# Mutating a nanobody against a SET domain methyltransferase

The starting design is a nanobody modelled with all three of its binding loops, the CDRs, against a SET domain-containing protein-lysine N-methyltransferase from Bacteroidota.

Target sequence: MVILPFLEIAQSPIHGRGVFATEDIEEGTLIEFSPLIILPSSERGILQSSKLYDYYFEWSESQIAVGLGYLSIYNHASPANCYWERLEDKQAMRVISQSFISMGEELTIDYMTGDKALEKLWFDAKKK

Starting nanobody: QVQLVESGGGLVQAGGSLRLSCVVSGSISRFNVMGWYRQAPGKQRELVAAIDTYGDTAYVDSVKGRFTISKDNAKKTVYLQMNSLKPEDTADYFCNLLRLGFGNGHVWGQGTQVTVSS

Modelled complex:
Amino acid sequence: MVILPFLEIAQSPIHGRGVFATEDIEEGTLIEFSPLIILPSSERGILQSSKLYDYYFEWSESQIAVGLGYLSIYNHASPANCYWERLEDKQAMRVISQSFISMGEELTIDYMTGDKALEKLWFDAKKK
Amino acid sequence: QVQLVESGGGLVQAGGSLRLSCVVSGSISRFNVMGWYRQAPGKQRELVAAIDTYGDTAYVDSVKGRFTISKDNAKKTVYLQMNSLKPEDTADYFCNLLRLGFGNGHVWGQGTQVTVSS
């Protein structure tokens, strides 16, 4: 489990705090590879009534998760300069850059990725 | 936990207007999509209109120019203004809240019936 040493958490113009580059980051760079704490989905109501509502992940049919490292701190943007991958066998996630990121830029993820109905609706609505 | 309650449905003549409301009780995530879906008898539930955290909206073609989705963050309420109603708009209308993020989760209301008579 690793986190790129060129990151800092700072105030974000998008929302609250965000993750920022402290050096230039090339496209295709592993930003972090971090574990999650897996919880049964029966505990969802507890998380939803707390500040963790903004930070927990739906993990499987019967499980939710709390990400460690910076996994839950990246803000949403469309387009985004990073993306994430689940590694369910390892109870972990990776964050990977999908474009060049200049020093001082915020690292973002497109939170709509993976919902086919929403992706299609927004694509159709924003384009012809 | 999080609950959605729709109101504003009813019977209306073709060409008329209705305004649907959906009140959210509980927490709303910082990055979300709220929307209206509808289901006519014998048909699948379909997305009608959506609005995101930033206030950006999207509509299916069949309602563009006639329906307007909006929200009031202070009241935790989303609205669907339906103008120039047609008999084809007759359906149960469902409010939906989607928490954006890894693994996306939908919350549904119980629905409100809209009937448009010719």

Residues are numbered sequentially along each chain, without an antibody scheme. In CDR1, Arg30 meets target His15, Asp54 and Tyr55. In CDR2, Asp52 and Ala58 rest against a target helix at Trp122. In CDR3, Arg99 hydrogen-bonds to the target backbone at Tyr56, Leu100 lies against target Tyr111 and Met112, and Phe102 reaches the target's strands.

Every structure here, and every gain, loss or tie, is a computed estimate rather than a measurement. Each step mutates the best design so far, called the parent.

## S29F+A50F

What do two new phenylalanines do? The calculation strongly favors S29F+A50F, which becomes the parent. In CDR2, Ala50 only grazes target Leu121, whereas Phe50 reaches Leu118 and Trp122, a greasy patch suited to a hydrophobic side chain. Phe29 keeps serine's contact with target Tyr53. The pose also shifts, and neither mutation can take sole credit.

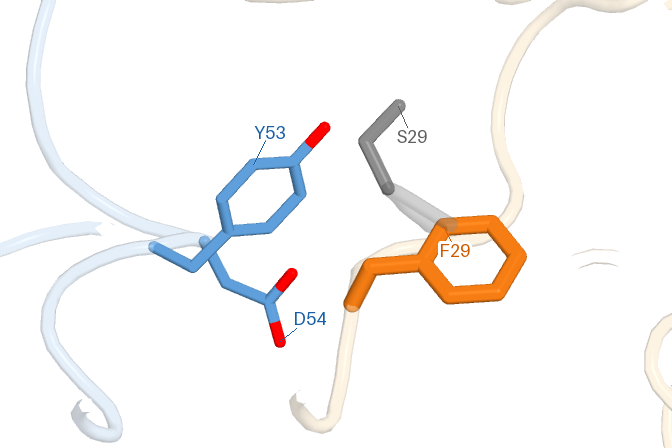
S29F beside target Tyr53 and Asp54, with the old side chain gray, the new one orange and target residues blue. Each close-up shows one of several predicted models, with close polar atoms joined by dashes; some don't hold up in repeat predictions, and the text doesn't count them.

## F102V+G103M+N104S+G105W

How does a rewritten stretch of CDR3 fare? This quartet ranks higher and is carried forward. Val102 keeps phenylalanine's target partners, including Phe57, Trp84 and Met93. Met103 trades glycine's backbone hydrogen bond to target Thr113 for contacts with Glu58, Trp59, Ser60 and Arg86.

Ser104 bonds to target Asp115 instead of the Glu58 backbone, while Trp105 spreads across target Arg44, Gln48 and Glu58. Replacing glycines may help by covering more surface, though the pose shifts too.

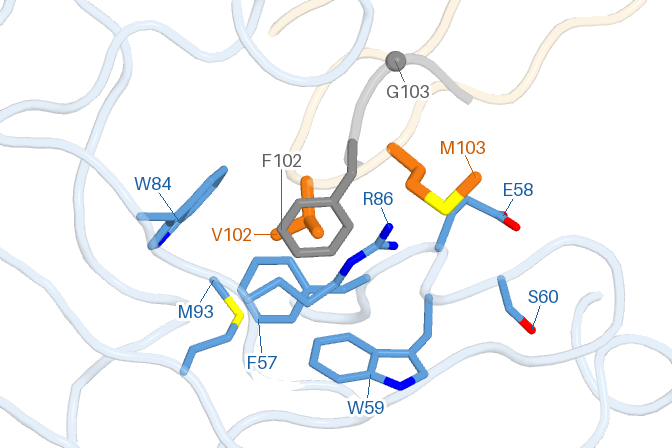
F102V and G103M among target Phe57, Glu58, Trp59, Trp84 and Arg86.

## I28S+T57I+R99G

What follows from one mutation in each loop? I28S+T57I+R99G ranks far lower, and the nanobody cannot be placed reliably. The parent's Ile28 and Thr57 only brush the target, but Arg99 hydrogen-bonds to the target backbone at Tyr53 and Tyr56. Losing that side chain is the likeliest cause, though it is not isolated.

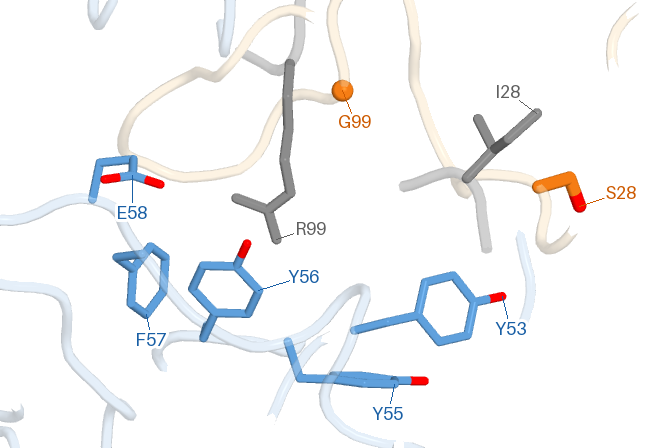
R99G and I28S near target Tyr53, Tyr56 and Glu58.

## I28W+F29L+A58W

And two tryptophans with a leucine? The calculation strongly disfavors this set and finds no dependable pose. In the parent, Ile28 skims target Tyr53, Phe29 meets Asp54 and Tyr111, and Ala58 sits against Ala125 and Lys126. Either tryptophan might be too bulky for its place.

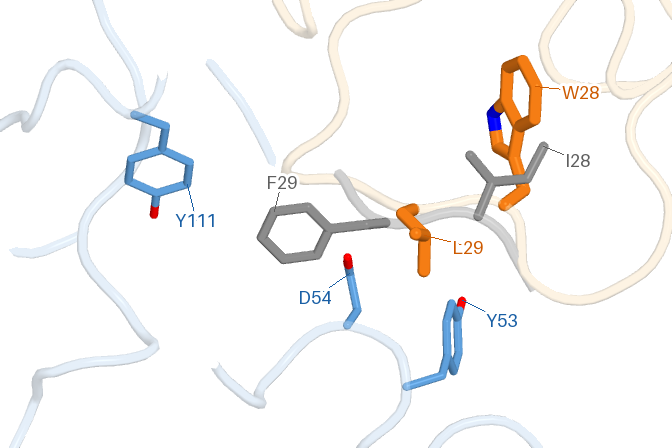
F29L and I28W beside target Tyr53, Asp54 and Tyr111.

## S27K

Does a lysine in CDR1 matter? S27K ranks about level, so the parent stays. Lys27 keeps serine's contact with target Tyr53 and adds a hydrogen bond through its own backbone. Nearby, binder Arg30 gains a bond to target Tyr111 but loses its salt bridge to Asp54, so the changes may cancel.

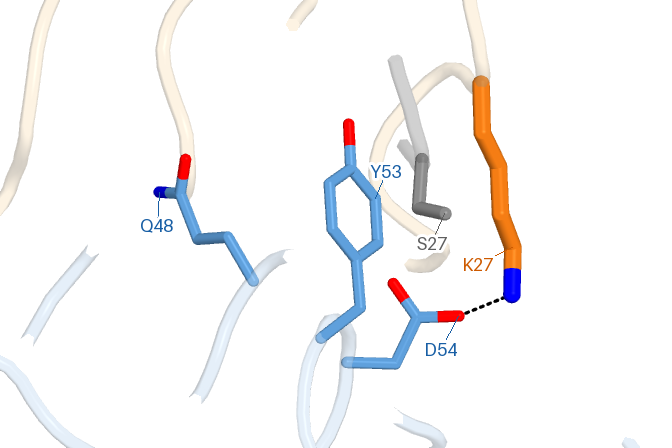
S27K with target Gln48, Tyr53 and Asp54.

## F29S+F31V

What happens when CDR1 swaps both rings for smaller side chains? F29S+F31V is heavily disfavored, with no trustworthy placement. The parent's Phe29 touches target Asp54 and Tyr111, and its Phe31 touches His76 and Tyr111. Smaller residues offer less surface, but that does not establish that the rings are required.

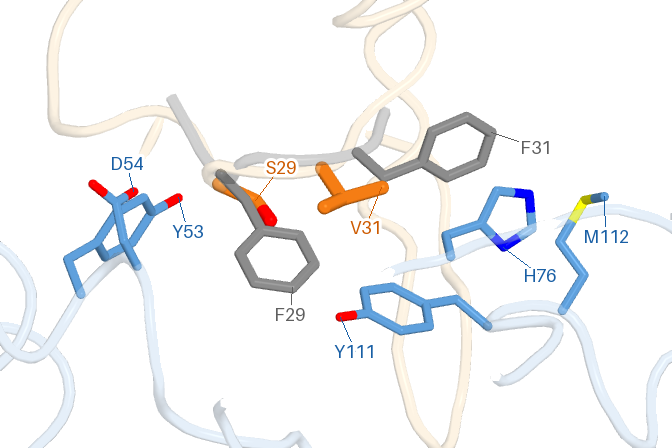
F31V and F29S near target Asp54, His76 and Tyr111.

## Y54N+A58F+R99V+G101T

How about changing CDR2 and CDR3 together? These four mutations rank far below the parent, leaving the pose uncertain. They remove Tyr54, which bonds to the backbone of target His76, and Arg99 with its own hydrogen bonds. They also add bulk at Ala58, beside target Ala125, and at Gly101, near target Trp84. Lost bonds or crowding could be responsible.

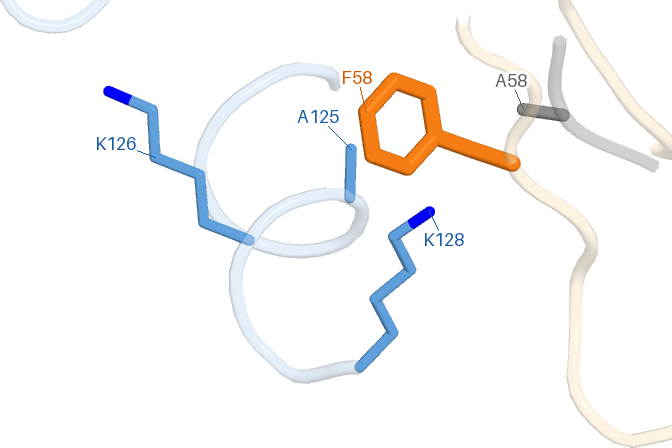
A58F beside target Ala125, Lys126 and Lys128.

## F31Y+M103Y+S104N

What do two tyrosines and an asparagine bring? The ranking hardly moves, and the parent is kept. Tyr31 retains phenylalanine's contacts and adds hydrogen bonds to target Asn75 and the His76 backbone, while Tyr103 adds one to the target's Glu61 backbone. Asn104 loses serine's bond to target Asp115. New hydrogen bonds may yield little because polar groups must first give up water.

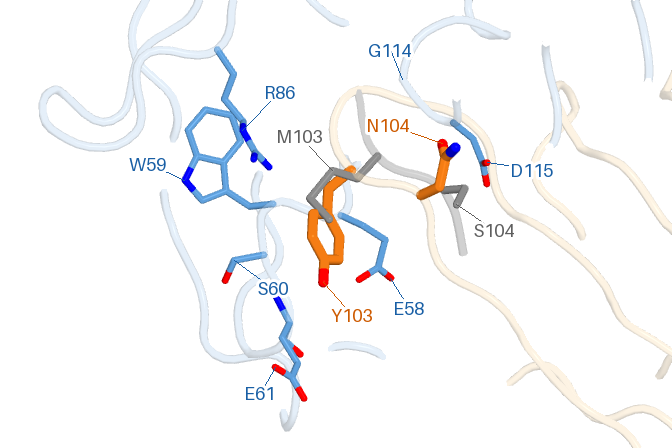
M103Y and S104N with target Trp59, Glu61, Arg86 and Asp115.

## S27Y+R30G+L100F

Where does a glycine plus two aromatics land? S27Y+R30G+L100F ranks much lower and has no reliable pose. The parent's Arg30 forms a salt bridge with target Asp54 and hydrogen-bonds to Asn75, which glycine has no side chain to reproduce. Phe100 might also fit poorly where leucine meets target Tyr111 and Met112, as might Tyr27 beside target Tyr53.

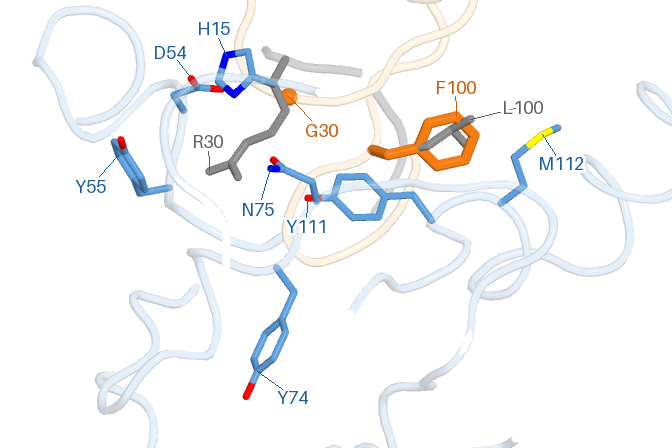
R30G and L100F laid onto the parent's pose, near target His15, Asp54, Asn75, Tyr111 and Met112.

## F29S+F31V+L98V

What if L98V joins the earlier CDR1 pair? The trio is favored by the calculation and becomes the parent. Ser29 makes only glancing contact, while Val31 still reaches target His76 and Tyr111, so neither ring is essential.

The pair alone ranks far lower on the same parent, so L98V makes the difference in this setting. Yet Val98 in CDR3 touches target Leu118 just as leucine does, and the contacts do not explain the reversal.

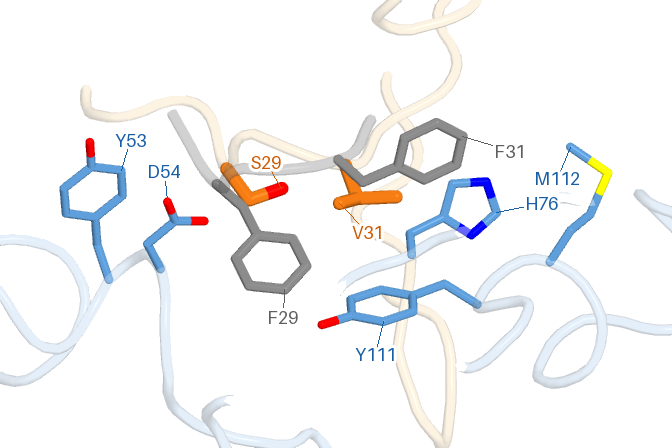
F31V and F29S with target Tyr53, Asp54, His76 and Tyr111.

## F50L

How does leucine compare with phenylalanine in CDR2? F50L ranks higher, giving a new parent. Leu50 holds on to target Leu118 and Trp122 and gives up Leu121, which the binder's framework Leu47 now contacts. The smaller hydrophobic side chain may let the two leucines share this helical patch more comfortably.

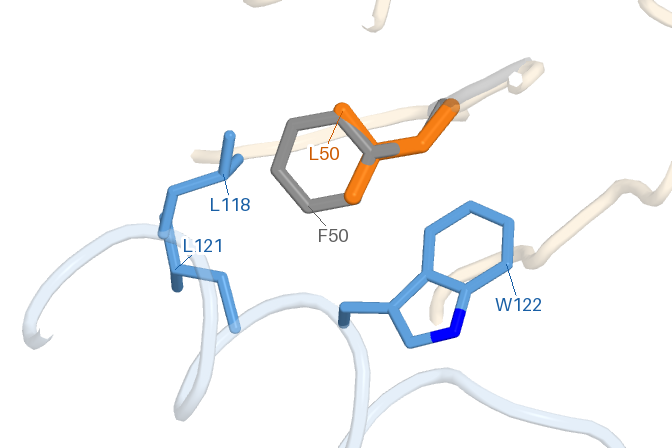
F50L against target Leu118, Leu121 and Trp122.

## L100H+S104T

What about histidine and threonine in CDR3? L100H+S104T is strongly disfavored, and its placement is unresolved. Polar histidine may be a poor substitute for Leu100 against target Tyr111 and Met112. Threonine keeps a hydroxyl, but its extra methyl could disturb Ser104's bond to target Asp115.

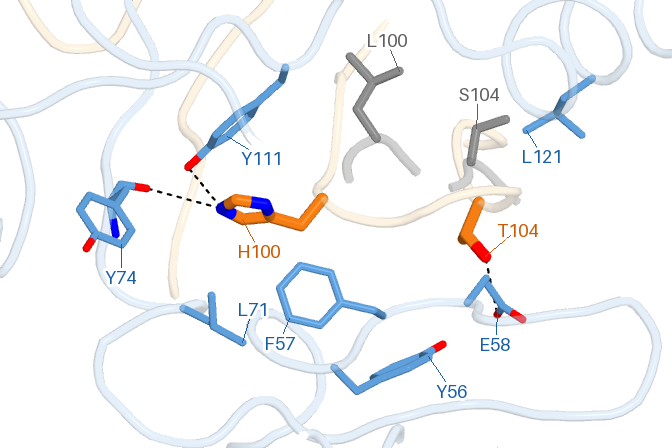
L100H and S104T with target residues including Tyr56, Glu58 and Tyr111.

## Y59S

Does the ring at binder position 59 count? Y59S leaves the ranking essentially unchanged and is not adopted. Tyrosine and serine both merely brush target Ala125, consistent with a position at the rim of the interface.

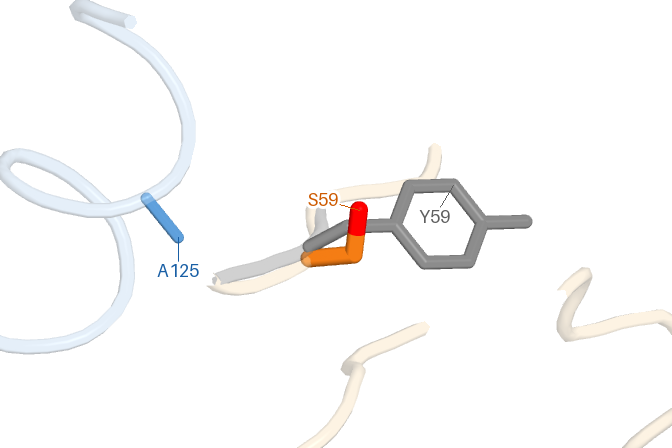
Y59S beside target Ala125.

## R99L+L100Y

What comes of mutating these CDR3 neighbours together? R99L+L100Y ranks far lower, with no convincing pose. Leucine's side chain cannot make arginine's hydrogen bonds to the target backbone at Tyr53 and Tyr56, and Tyr100 may crowd target Tyr111 and Met112. Their effects cannot be separated.

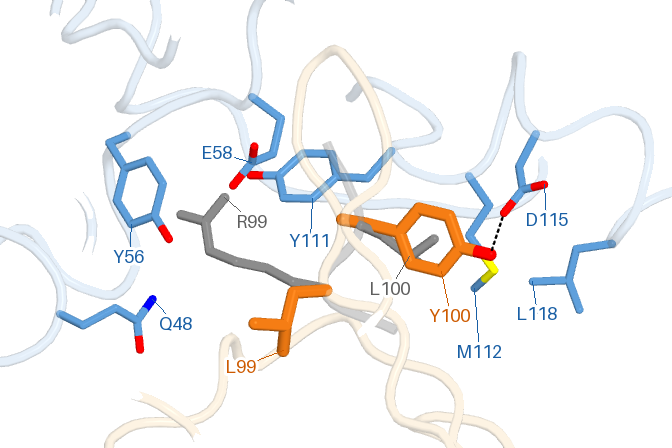
L100Y and R99L near target Tyr56, Tyr111 and Met112.

## V33I+T57Y+A58G

And reshaping the face opposite target Trp122? This set roughly ties with the parent, which stays. Ile33 extends valine's contact with target Leu118 to Met112 and Trp122, but Gly58 loses most of alanine's contact with target Trp122, Ala125 and Lys126. Tyr57 remains as peripheral as threonine. Gains and losses plausibly balance.

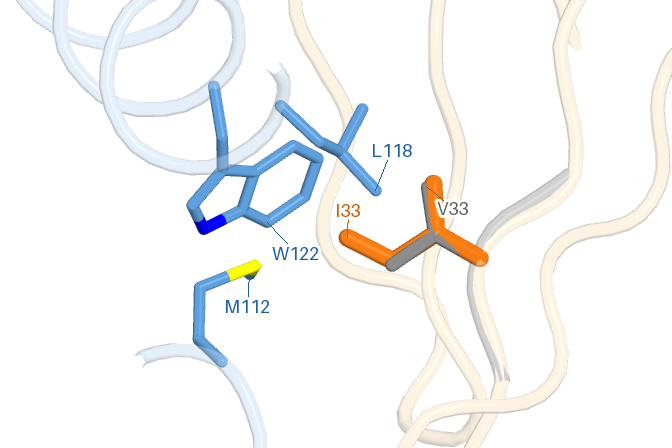
V33I with target Met112, Leu118 and Trp122.

## What the predictions favor for this target

The best design comes from the F50L step and ranks far above the start, with a confidently predicted interface. It carries F31V+A50L+L98V+F102V+G103M+N104S+G105W, with position 29 back to serine.

Final nanobody: QVQLVESGGGLVQAGGSLRLSCVVSGSISRVNVMGWYRQAPGKQRELVALIDTYGDTAYVDSVKGRFTISKDNAKKTVYLQMNSLKPEDTADYFCNLVRLGVMSWHVWGQGTQVTVSS

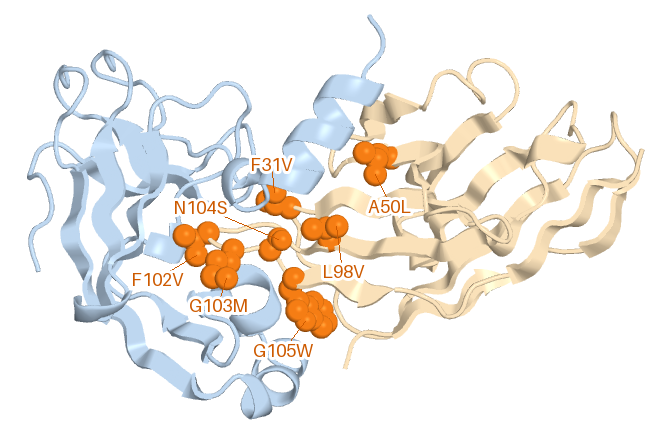
The final complex, with the target pale blue, the binder pale orange and side chains that differ from the start as orange spheres.

The predictions favor two arginine anchors on the binder: Arg30 for target Asp54, His15 and Asn75, and Arg99 for the target backbone at Tyr53 and Tyr56. Medium-sized aliphatic residues suit the hydrophobic patches, with Leu100 against target Tyr111 and Met112, and Val33, Leu47, Leu50 and Val98 around target Leu118, Leu121 and Trp122.

Across the target's strands, binder Val102, Met103 and Trp105 are favored as a group with Ser104, whose hydroxyl suits target Asp115. The smaller Ser29 and Val31 are favored only alongside Val98.

The calculation argues against replacing binder Arg30, Arg99 or Leu100, or putting a large ring at Ala58, although each warning comes from combined mutations. Extra hydrogen bonds and changes at the rim do not reliably improve predicted binding.